The target is a YtkA-like domain-containing protein from Betaproteobacteria.

Target sequence: MRLRSALAGLLIAAPALACDPGLPGGDAARIEGQRYVLAWRPRPAPIRLGEFFALEIAVCARDGASVPTMLRVDAQMPEHRHGMNYRPSVARAGEGRFVASGLLFHMPGRWELAFDLRAAEHGETLRASVTIP

Starting minibinder sequence: EEEEEDEDEEFTDEEIESQGAVVAKQLRRLKEKGPGAFTEQKLEVLKALIKKYIRMLRKKAEKQ

In silico complex, binder last:
């Protein structure tokens, strides 16, 4: 009996649960960085050419990093040297939670999202690819 | 990278056509559904897309 309670409590709390950003719904994409782990999901999904969309974003800080207080979102097509013609708005939706709005991809092909995270004295940019048919 | 957009920037015909198609789609939506279908931010994005398209067309015409 003593052995069971000690094992259950200590083994489950291991480092595997250090940073899990979580988004409701279960269809979020995940990016693991050195300081942060980020989950994101487009709304509406999937992203369609020439249609406005938003991104729901959740971030958690790994051990030793501060919770991010600011996020900038950008996107560009690496193969074409072109980005979006404007800047999306990013609003805080809670601790480590953000919504980026006003995104629109105007060309088919591979887009690279860039999530530029900032905290007090730290920063990290996380990237993801999205292909628009 | 707002005001420093490079004047050496070139656009392919595919890029110009894609930009024009997107602008046309969004203008059609505005006409059919009215301005209530657009937030202020979406209207600003649409304005930026139109300005870029005009610049693309102007630059293409200069190369003729």

All structures and outcomes here are computed predictions, and none has been confirmed by experiment.

## Mutant 1: p.Lys25Ile

In the binder's first helix, Lys25 forms a salt bridge with target Glu51 and a hydrogen bond to the Leu49 backbone. After p.Lys25Ile, does the binder hold the target more or less avidly?

Prediction: Less avidly, it seems. Isoleucine makes no lasting contact, and the missing amine probably explains the loss, despite new contacts from binder Glu15 and Gln41. The starting sequence remains the working design.

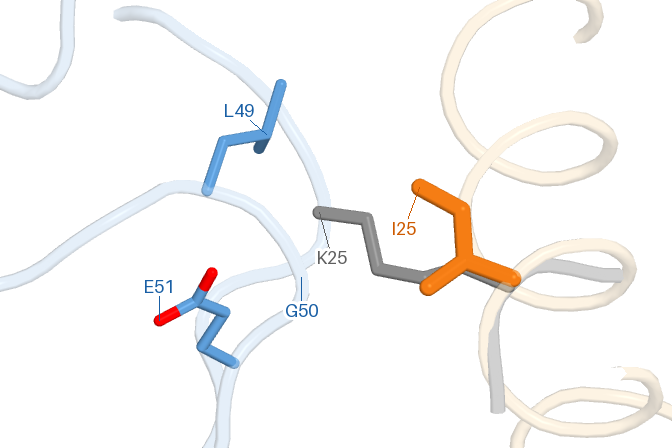
The p.Lys25Ile site beside target Leu49, Gly50 and Glu51, with the old side chain gray, the new one orange and target residues blue. Dashes in these pictures mark polar contacts in a single prediction; only those that persist from model to model count as bonds in the text.

## Mutant 2: p.Glu9Arg and p.Gln26Glu

Binder loop residue Glu9 hydrogen-bonds to and rests against target His82. Gln26, in the first helix, hydrogen-bonds to the target's Gly50 backbone and touches Phe52 and Leu104. Would one anticipate this double mutant binding less well than the working design?

Prediction: Yes, much weaker binding is anticipated. The complex cannot be modelled with confidence, and both substitutions are dropped. Glutamate lacks glutamine's hydrogen-bond donor and might repel target Glu51, but either change could be responsible.

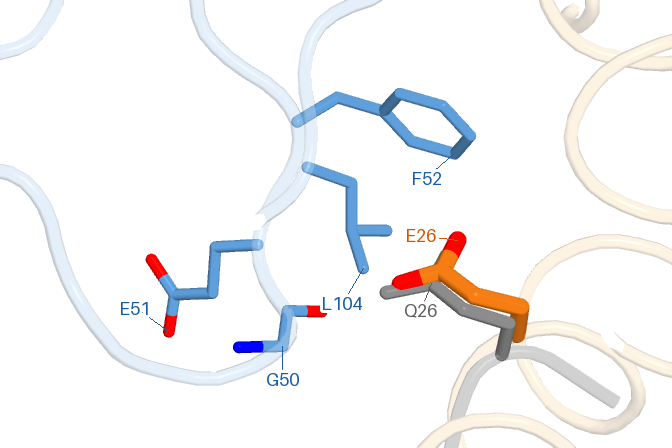
The p.Gln26Glu site with target Gly50, Glu51, Phe52 and Leu104.

## Mutant 3: p.Phe11Glu

Phe11, in the binder's opening loop, only grazes target His82. What is the expected binding outcome of p.Phe11Glu?

Prediction: Probably diminished binding. Glutamate finds no stable partner, and binder Gln41 loses its hydrogen bond to the target's Ser101 backbone. The ring may help position the loop despite its light contact. Phe11 stays.

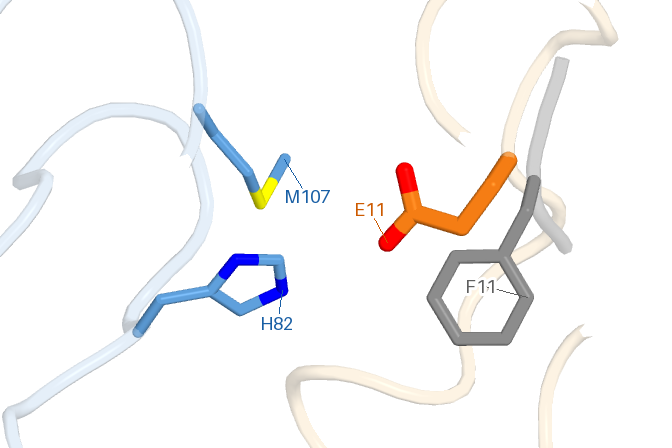
The p.Phe11Glu site near target His82 and Met107, with the old binder overlaid on the new pose.

## Mutant 4: p.Lys42Glu and p.Ala48Ser

In the binder's second helix, Lys42 lies against target Phe52, while Ala48 brushes Asn85 and Tyr86. Would p.Lys42Glu with p.Ala48Ser tighten or loosen the grip?

Prediction: Tighten it. Both positions keep the same contacts, while binder Ser18 and Gln41 lose hydrogen bonds to the target backbone. The contacts do not explain the gain, and neither substitution can be credited alone. Both enter the working design.

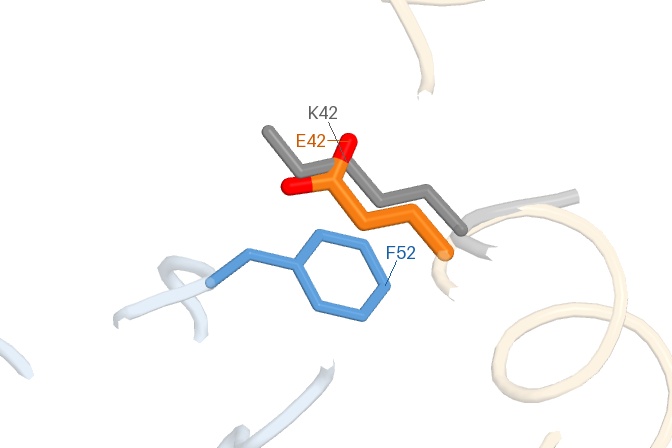
The p.Lys42Glu site next to target Phe52.

## Mutant 5: p.Glu10Asp

Binder loop residue Glu10 has only a glancing contact with target His82. Is p.Glu10Asp a gain, a loss or a wash?

Prediction: A wash. Aspartate keeps the charge and the faint contact, so side-chain length seems to matter little here. The working design retains Glu10.

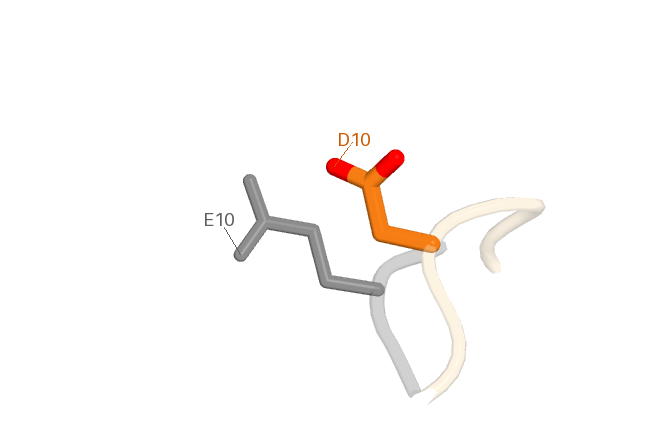
The p.Glu10Asp site, with no target residue near enough to be drawn.

## Mutant 6: p.Glu42Ile

Glu42, in the binder's second helix, leans on target Phe52. Is binding impaired by p.Glu42Ile?

Prediction: Yes, severely. Isoleucine still touches Phe52 and binder Gln41 regains its bond to the target's Ser101 backbone, but binder Phe38 loses contact with Phe52. A side chain branched near the backbone may disturb packing that the flexible lysine and glutamate both allow. Glu42 stays.

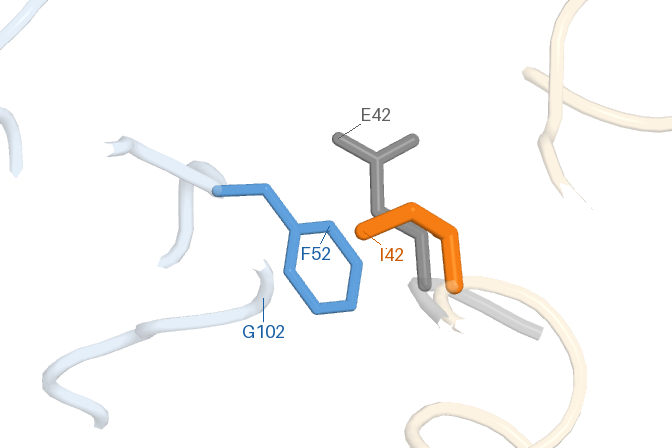
The p.Glu42Ile site with target Phe52 and Gly102.

## Mutant 7: p.Glu15Gln

In the working design, first-helix residue Glu15 hydrogen-bonds to target His80 and sits against Met107. Does p.Glu15Gln make the binder more or less avid?

Prediction: Less avid, it seems. Glutamine keeps the Met107 contact but loses the hydrogen bond. Since the two side chains are similar in size, the charged carboxylate is probably what suits this histidine-rich patch. Glu15 is kept.

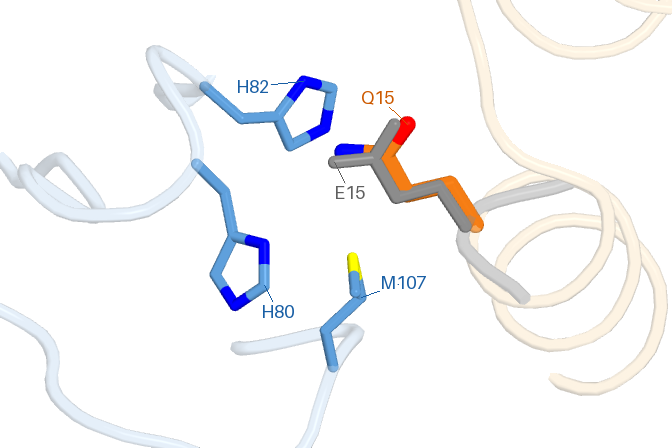
The p.Glu15Gln site with target His80, His82 and Met107.

## Mutant 8: p.Val22Tyr and p.Ser48Met

Val22, in the binder's first helix, nestles among target Gly50, Leu104 and His106. Ser48, in the second, skims Asn85 and Tyr86. Should this double mutant bind less well than the working design?

Prediction: Yes, far weaker binding is anticipated. No reliable arrangement of the complex emerges. Both substitutions add bulk, and tyrosine may overfill the space around position 22, though their effects cannot be separated. Neither is kept.

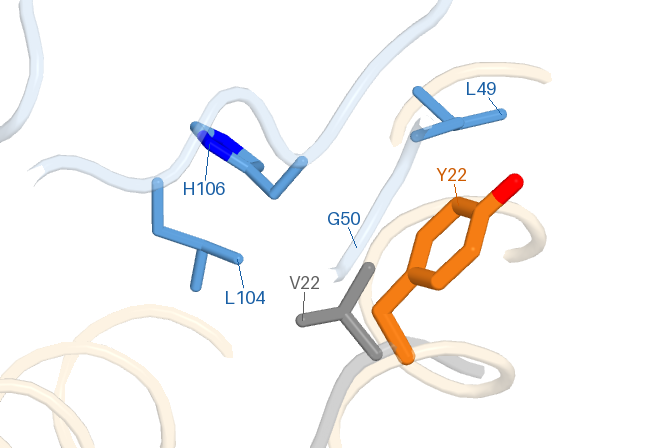
The p.Val22Tyr site with target Leu49, Gly50, Leu104 and His106.

## Mutant 9: p.Val22Ile

Binder Val22 touches target Gly50, Leu104 and His106, and isoleucine is just one carbon larger. What outcome is expected from p.Val22Ile?

Prediction: Probably diminished binding. Isoleucine keeps Gly50 and His106 and reaches target Leu49, but loses Leu104. Even a small enlargement appears to spoil the fit, so Val22 remains.

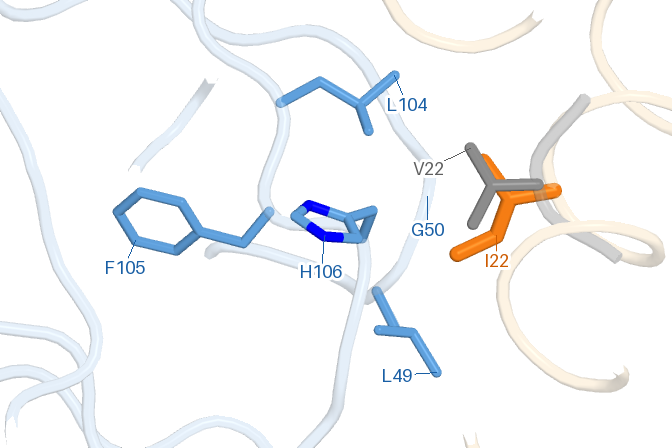
The p.Val22Ile site with target Leu49, Gly50, Leu104, Phe105 and His106.

## Mutant 10: p.Glu1Lys and p.Glu9Arg

In the binder's opening loop, Glu1 has no persistent target contact, and Glu9 now simply rests on target His82. Would these two charge reversals tighten or loosen the grip?

Prediction: Loosen it. Lys1 remains unengaged, Arg9 scarcely reaches His82, and binder Phe11 loses the contact it had been making there. Binder Glu15 picks up His82, apparently without compensating. A less acidic loop may suit this patch poorly, though neither substitution is isolated. Both are discarded.

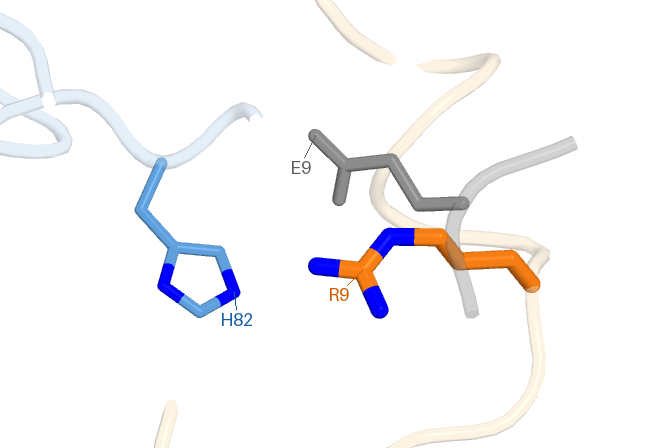
The p.Glu9Arg site near target His82.

## Mutant 11: p.Glu4Phe and p.Glu42Ile

Binder loop residue Glu4 has no regular partner on the target, while second-helix Glu42 touches target Phe52. Is this pair of substitutions a gain, a loss or a wash?

Prediction: A large loss. Phe4 stays unengaged, and Ile42 touches target Phe52 and Gly102. Binder Glu15 gains a hydrogen bond to target His82 as Glu9 slips off it. Given its effect alone, p.Glu42Ile could account for the result. Neither change is adopted.

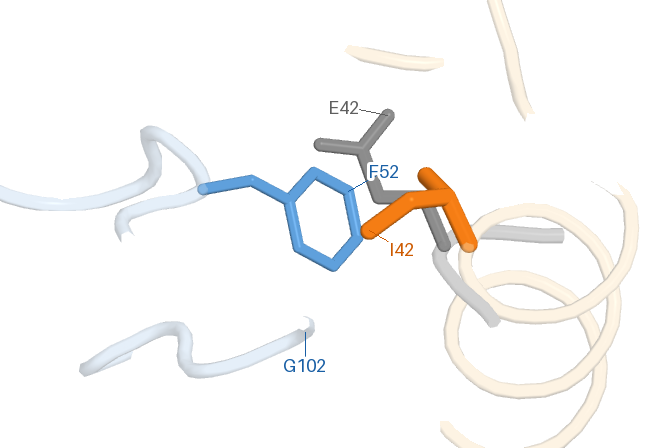
The p.Glu42Ile site in the double mutant, with target Phe52 and Gly102.

## Mutant 12: p.Glu9Lys

Binder loop residue Glu9 lies against target His82. Does p.Glu9Lys, with no accompanying change, impair binding?

Prediction: Yes, it does. Lysine forms a hydrogen bond to His82, but binder Phe11 stops packing there. Together with the arginine mutants, this suggests that positive charge fits poorly at position 9, even when it brings a new bond. Glu9 stays.

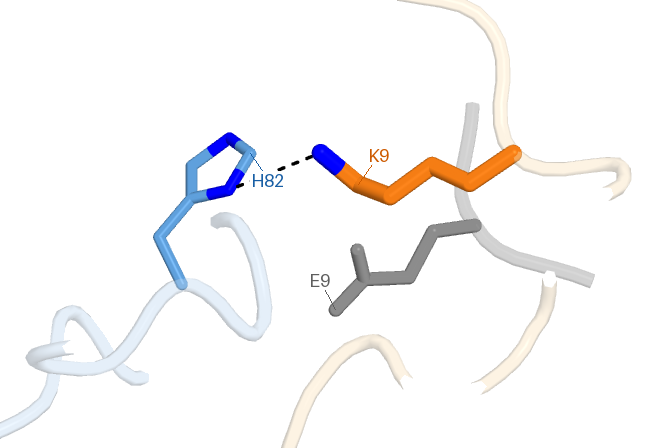
The p.Glu9Lys site beside target His82.

## Mutant 13: p.Gln41Lys

Early in the binder's second helix, Gln41 now hydrogen-bonds to the target's Arg87 backbone and touches Ser89. After p.Gln41Lys, is binding more or less avid?

Prediction: More avid, it seems. Lysine keeps the backbone bond and lies against target Pro88. Its long carbon chain plausibly suits the proline ring while its amine reaches a backbone carbonyl. Lys41 joins the working design.

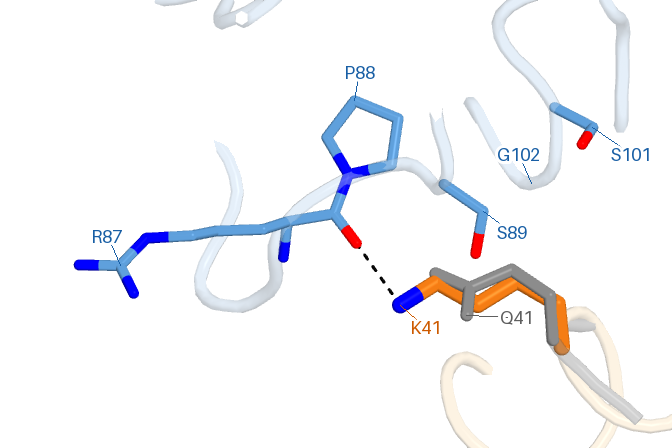
The p.Gln41Lys site with target Arg87, Pro88, Ser89, Ser101 and Gly102.

## Mutant 14: p.Val22Phe

Binder Val22 still sits among target Gly50, Leu104 and His106. Would one anticipate weaker binding from p.Val22Phe?

Prediction: Yes, much weaker. As with the tyrosine-containing mutant, the binder has no dependable placement on the target. Here the ring is the only change, which supports the idea that this site has little room for anything larger than valine. Val22 is retained.

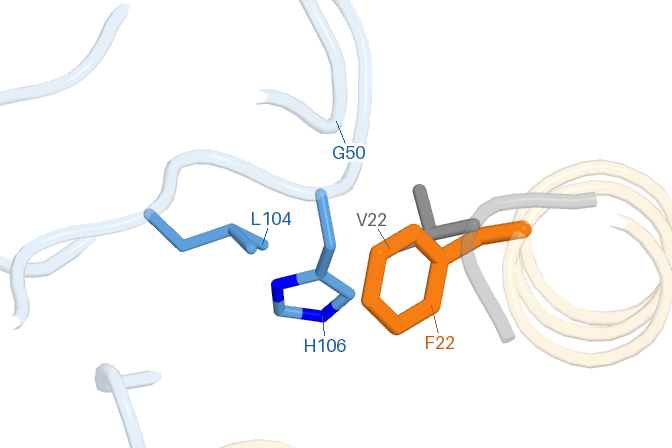
The p.Val22Phe site with target Gly50, Leu104 and His106.

## Mutant 15: p.Glu15Asp

From the binder's first helix, Glu15 hydrogen-bonds to target His80 and touches Met107. What is the expected result of p.Glu15Asp?

Prediction: Probably diminished binding. Aspartate loses the hydrogen bond and only grazes target His82 and Met107. Glutamine keeps the length and aspartate the charge, yet both fall short, so this position seems to need the two together. Glu15 remains.

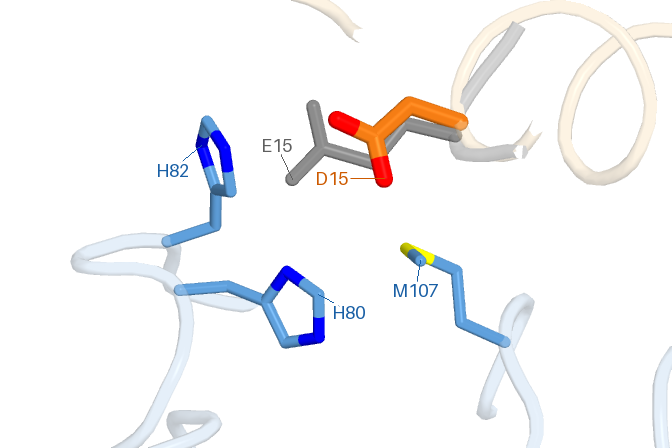
The p.Glu15Asp site with target His80, His82 and Met107.

## Mutant 16: p.Lys52Arg

Lys52, in the binder's second helix, rests on target Asn85. Would p.Lys52Arg tighten or loosen the grip?

Prediction: Tighten it. Arginine keeps the Asn85 contact, and binder Glu15 gains a hydrogen bond to target His82. The broad, flat guanidinium group may sit better against this polar loop, although the benefit could be indirect. Arg52 is carried forward.

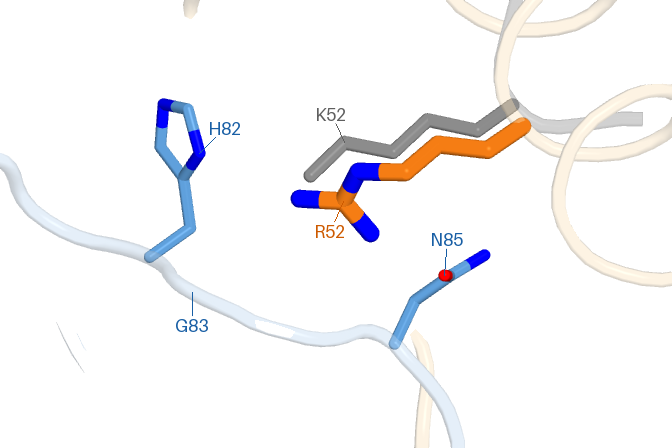
The p.Lys52Arg site with target His82, Gly83 and Asn85.

## Mutant 17: p.Gln26Arg and p.Lys41Gln

Binder Gln26 hydrogen-bonds to the target's Gly50 backbone and touches Phe52. Binder Lys41 bonds to the target's Arg87 backbone and lies along Pro88 and Ser89. Is changing both a gain, a loss or a wash?

Prediction: A loss. Arg26 keeps its predecessor's contacts and adds target Glu51 and Leu104. Gln41 keeps Ser89 but trades Arg87 and Pro88 for a bond to the Ser101 backbone. Binder Glu15 and Ser18 also lose target His80 and Met107, respectively. Undoing the helpful lysine may contribute, but the effect of Arg26 alone is unknown. The working design is unchanged.

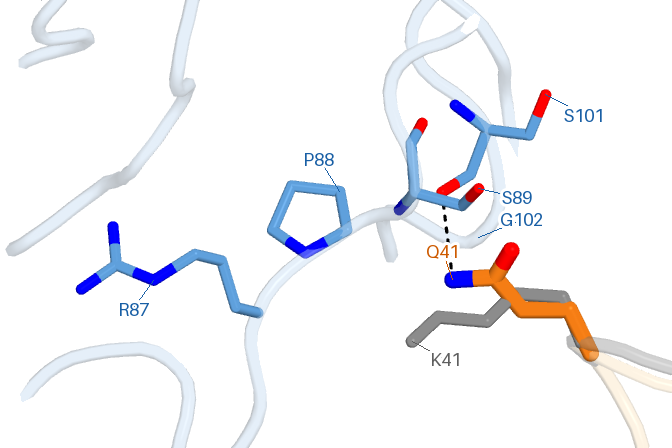
The p.Lys41Gln site with target Arg87, Pro88, Ser89, Ser101 and Gly102.

## Mutant 18: p.Leu49Gln

The binder's Leu49, in its second helix, makes a hydrophobic contact with target Leu104. Is binding impaired by p.Leu49Gln?

Prediction: Not at all; it is enhanced. Glutamine hydrogen-bonds to target Asn85 and lies against Tyr86. Binder Glu3 forms a backbone-to-backbone bond with Asn85, Glu5 settles against that same residue, and Glu15 exchanges target His80 for His106. An amide probably suits this polar edge better than leucine and may help the binder's loop dock. Gln49 enters the working design.

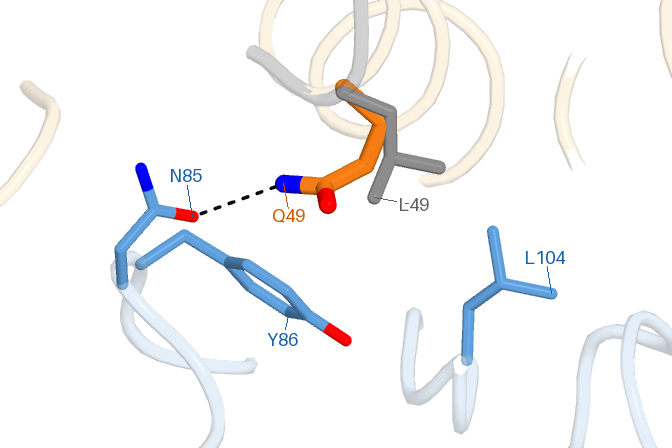
The p.Leu49Gln site with target Asn85, Tyr86 and Leu104.

## Mutant 19: p.Ser18Gly

Ser18, in the binder's first helix, hydrogen-bonds to the target's His106 backbone and touches Met107. After p.Ser18Gly, does the binder bind more or less avidly?

Prediction: Far less avidly, it seems. Glycine hardly reaches His106, and binder Glu15 lets go of that residue while regaining target His80. Removing the hydroxyl likely costs an anchor, and glycine may also destabilize the helix. Ser18 stays.

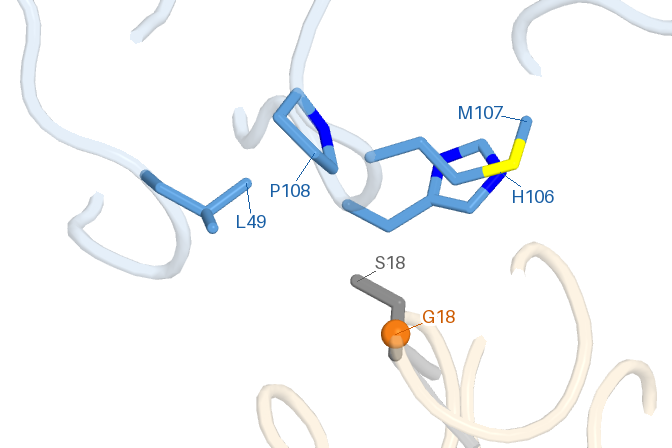
The p.Ser18Gly site with target Leu49, His106, Met107 and Pro108.

## What the predictions favor

The best design overall is mutant 18, which combines p.Gln41Lys, p.Lys42Glu, p.Ala48Ser, p.Leu49Gln and p.Lys52Arg. It is predicted to bind far better than the starting design, with a confidently modelled interface.

Its sequence: EEEEEDEDEEFTDEEIESQGAVVAKQLRRLKEKGPGAFTEKELEVLKSQIKRYIRMLRKKAEKQ

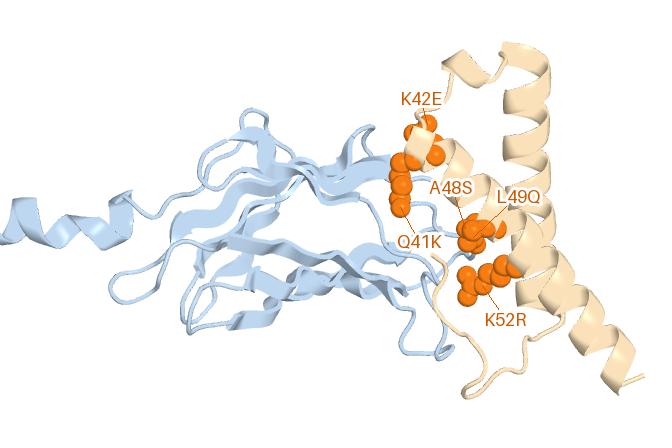
The final complex, with the target pale blue, the binder pale orange and side chains that differ from the start as orange spheres.

On the binder's first helix, the predictions favor the original side chains. Position 15 wants a long acid for target His82 and His106, and position 18 a small hydroxyl for the His106 backbone. Position 22 wants a compact valine against target Gly50 and Leu104, and position 25 a lysine for Glu51. Binder Gln26 supplies a donor to the target's Gly50 backbone, and joins binder Phe38, Glu42 and Val45 around target Phe52.

On the second helix, where all the retained substitutions lie, the predictions favor long polar side chains facing the target loop from Gly83 to Ser89. Binder Lys41 reaches the Arg87 backbone, Gln49 bonds to Asn85, and Arg52 bonds to the Gly83 backbone. The binder's opening loop adds Glu3 at target Asn85 and Arg87, and Phe11 at His82.

The changes to avoid in the binder are extra bulk at position 22, isoleucine at 25 or 42, glycine at 18, a shorter or neutral residue at 15, positive charge at 9 and an acid in place of the ring at 11.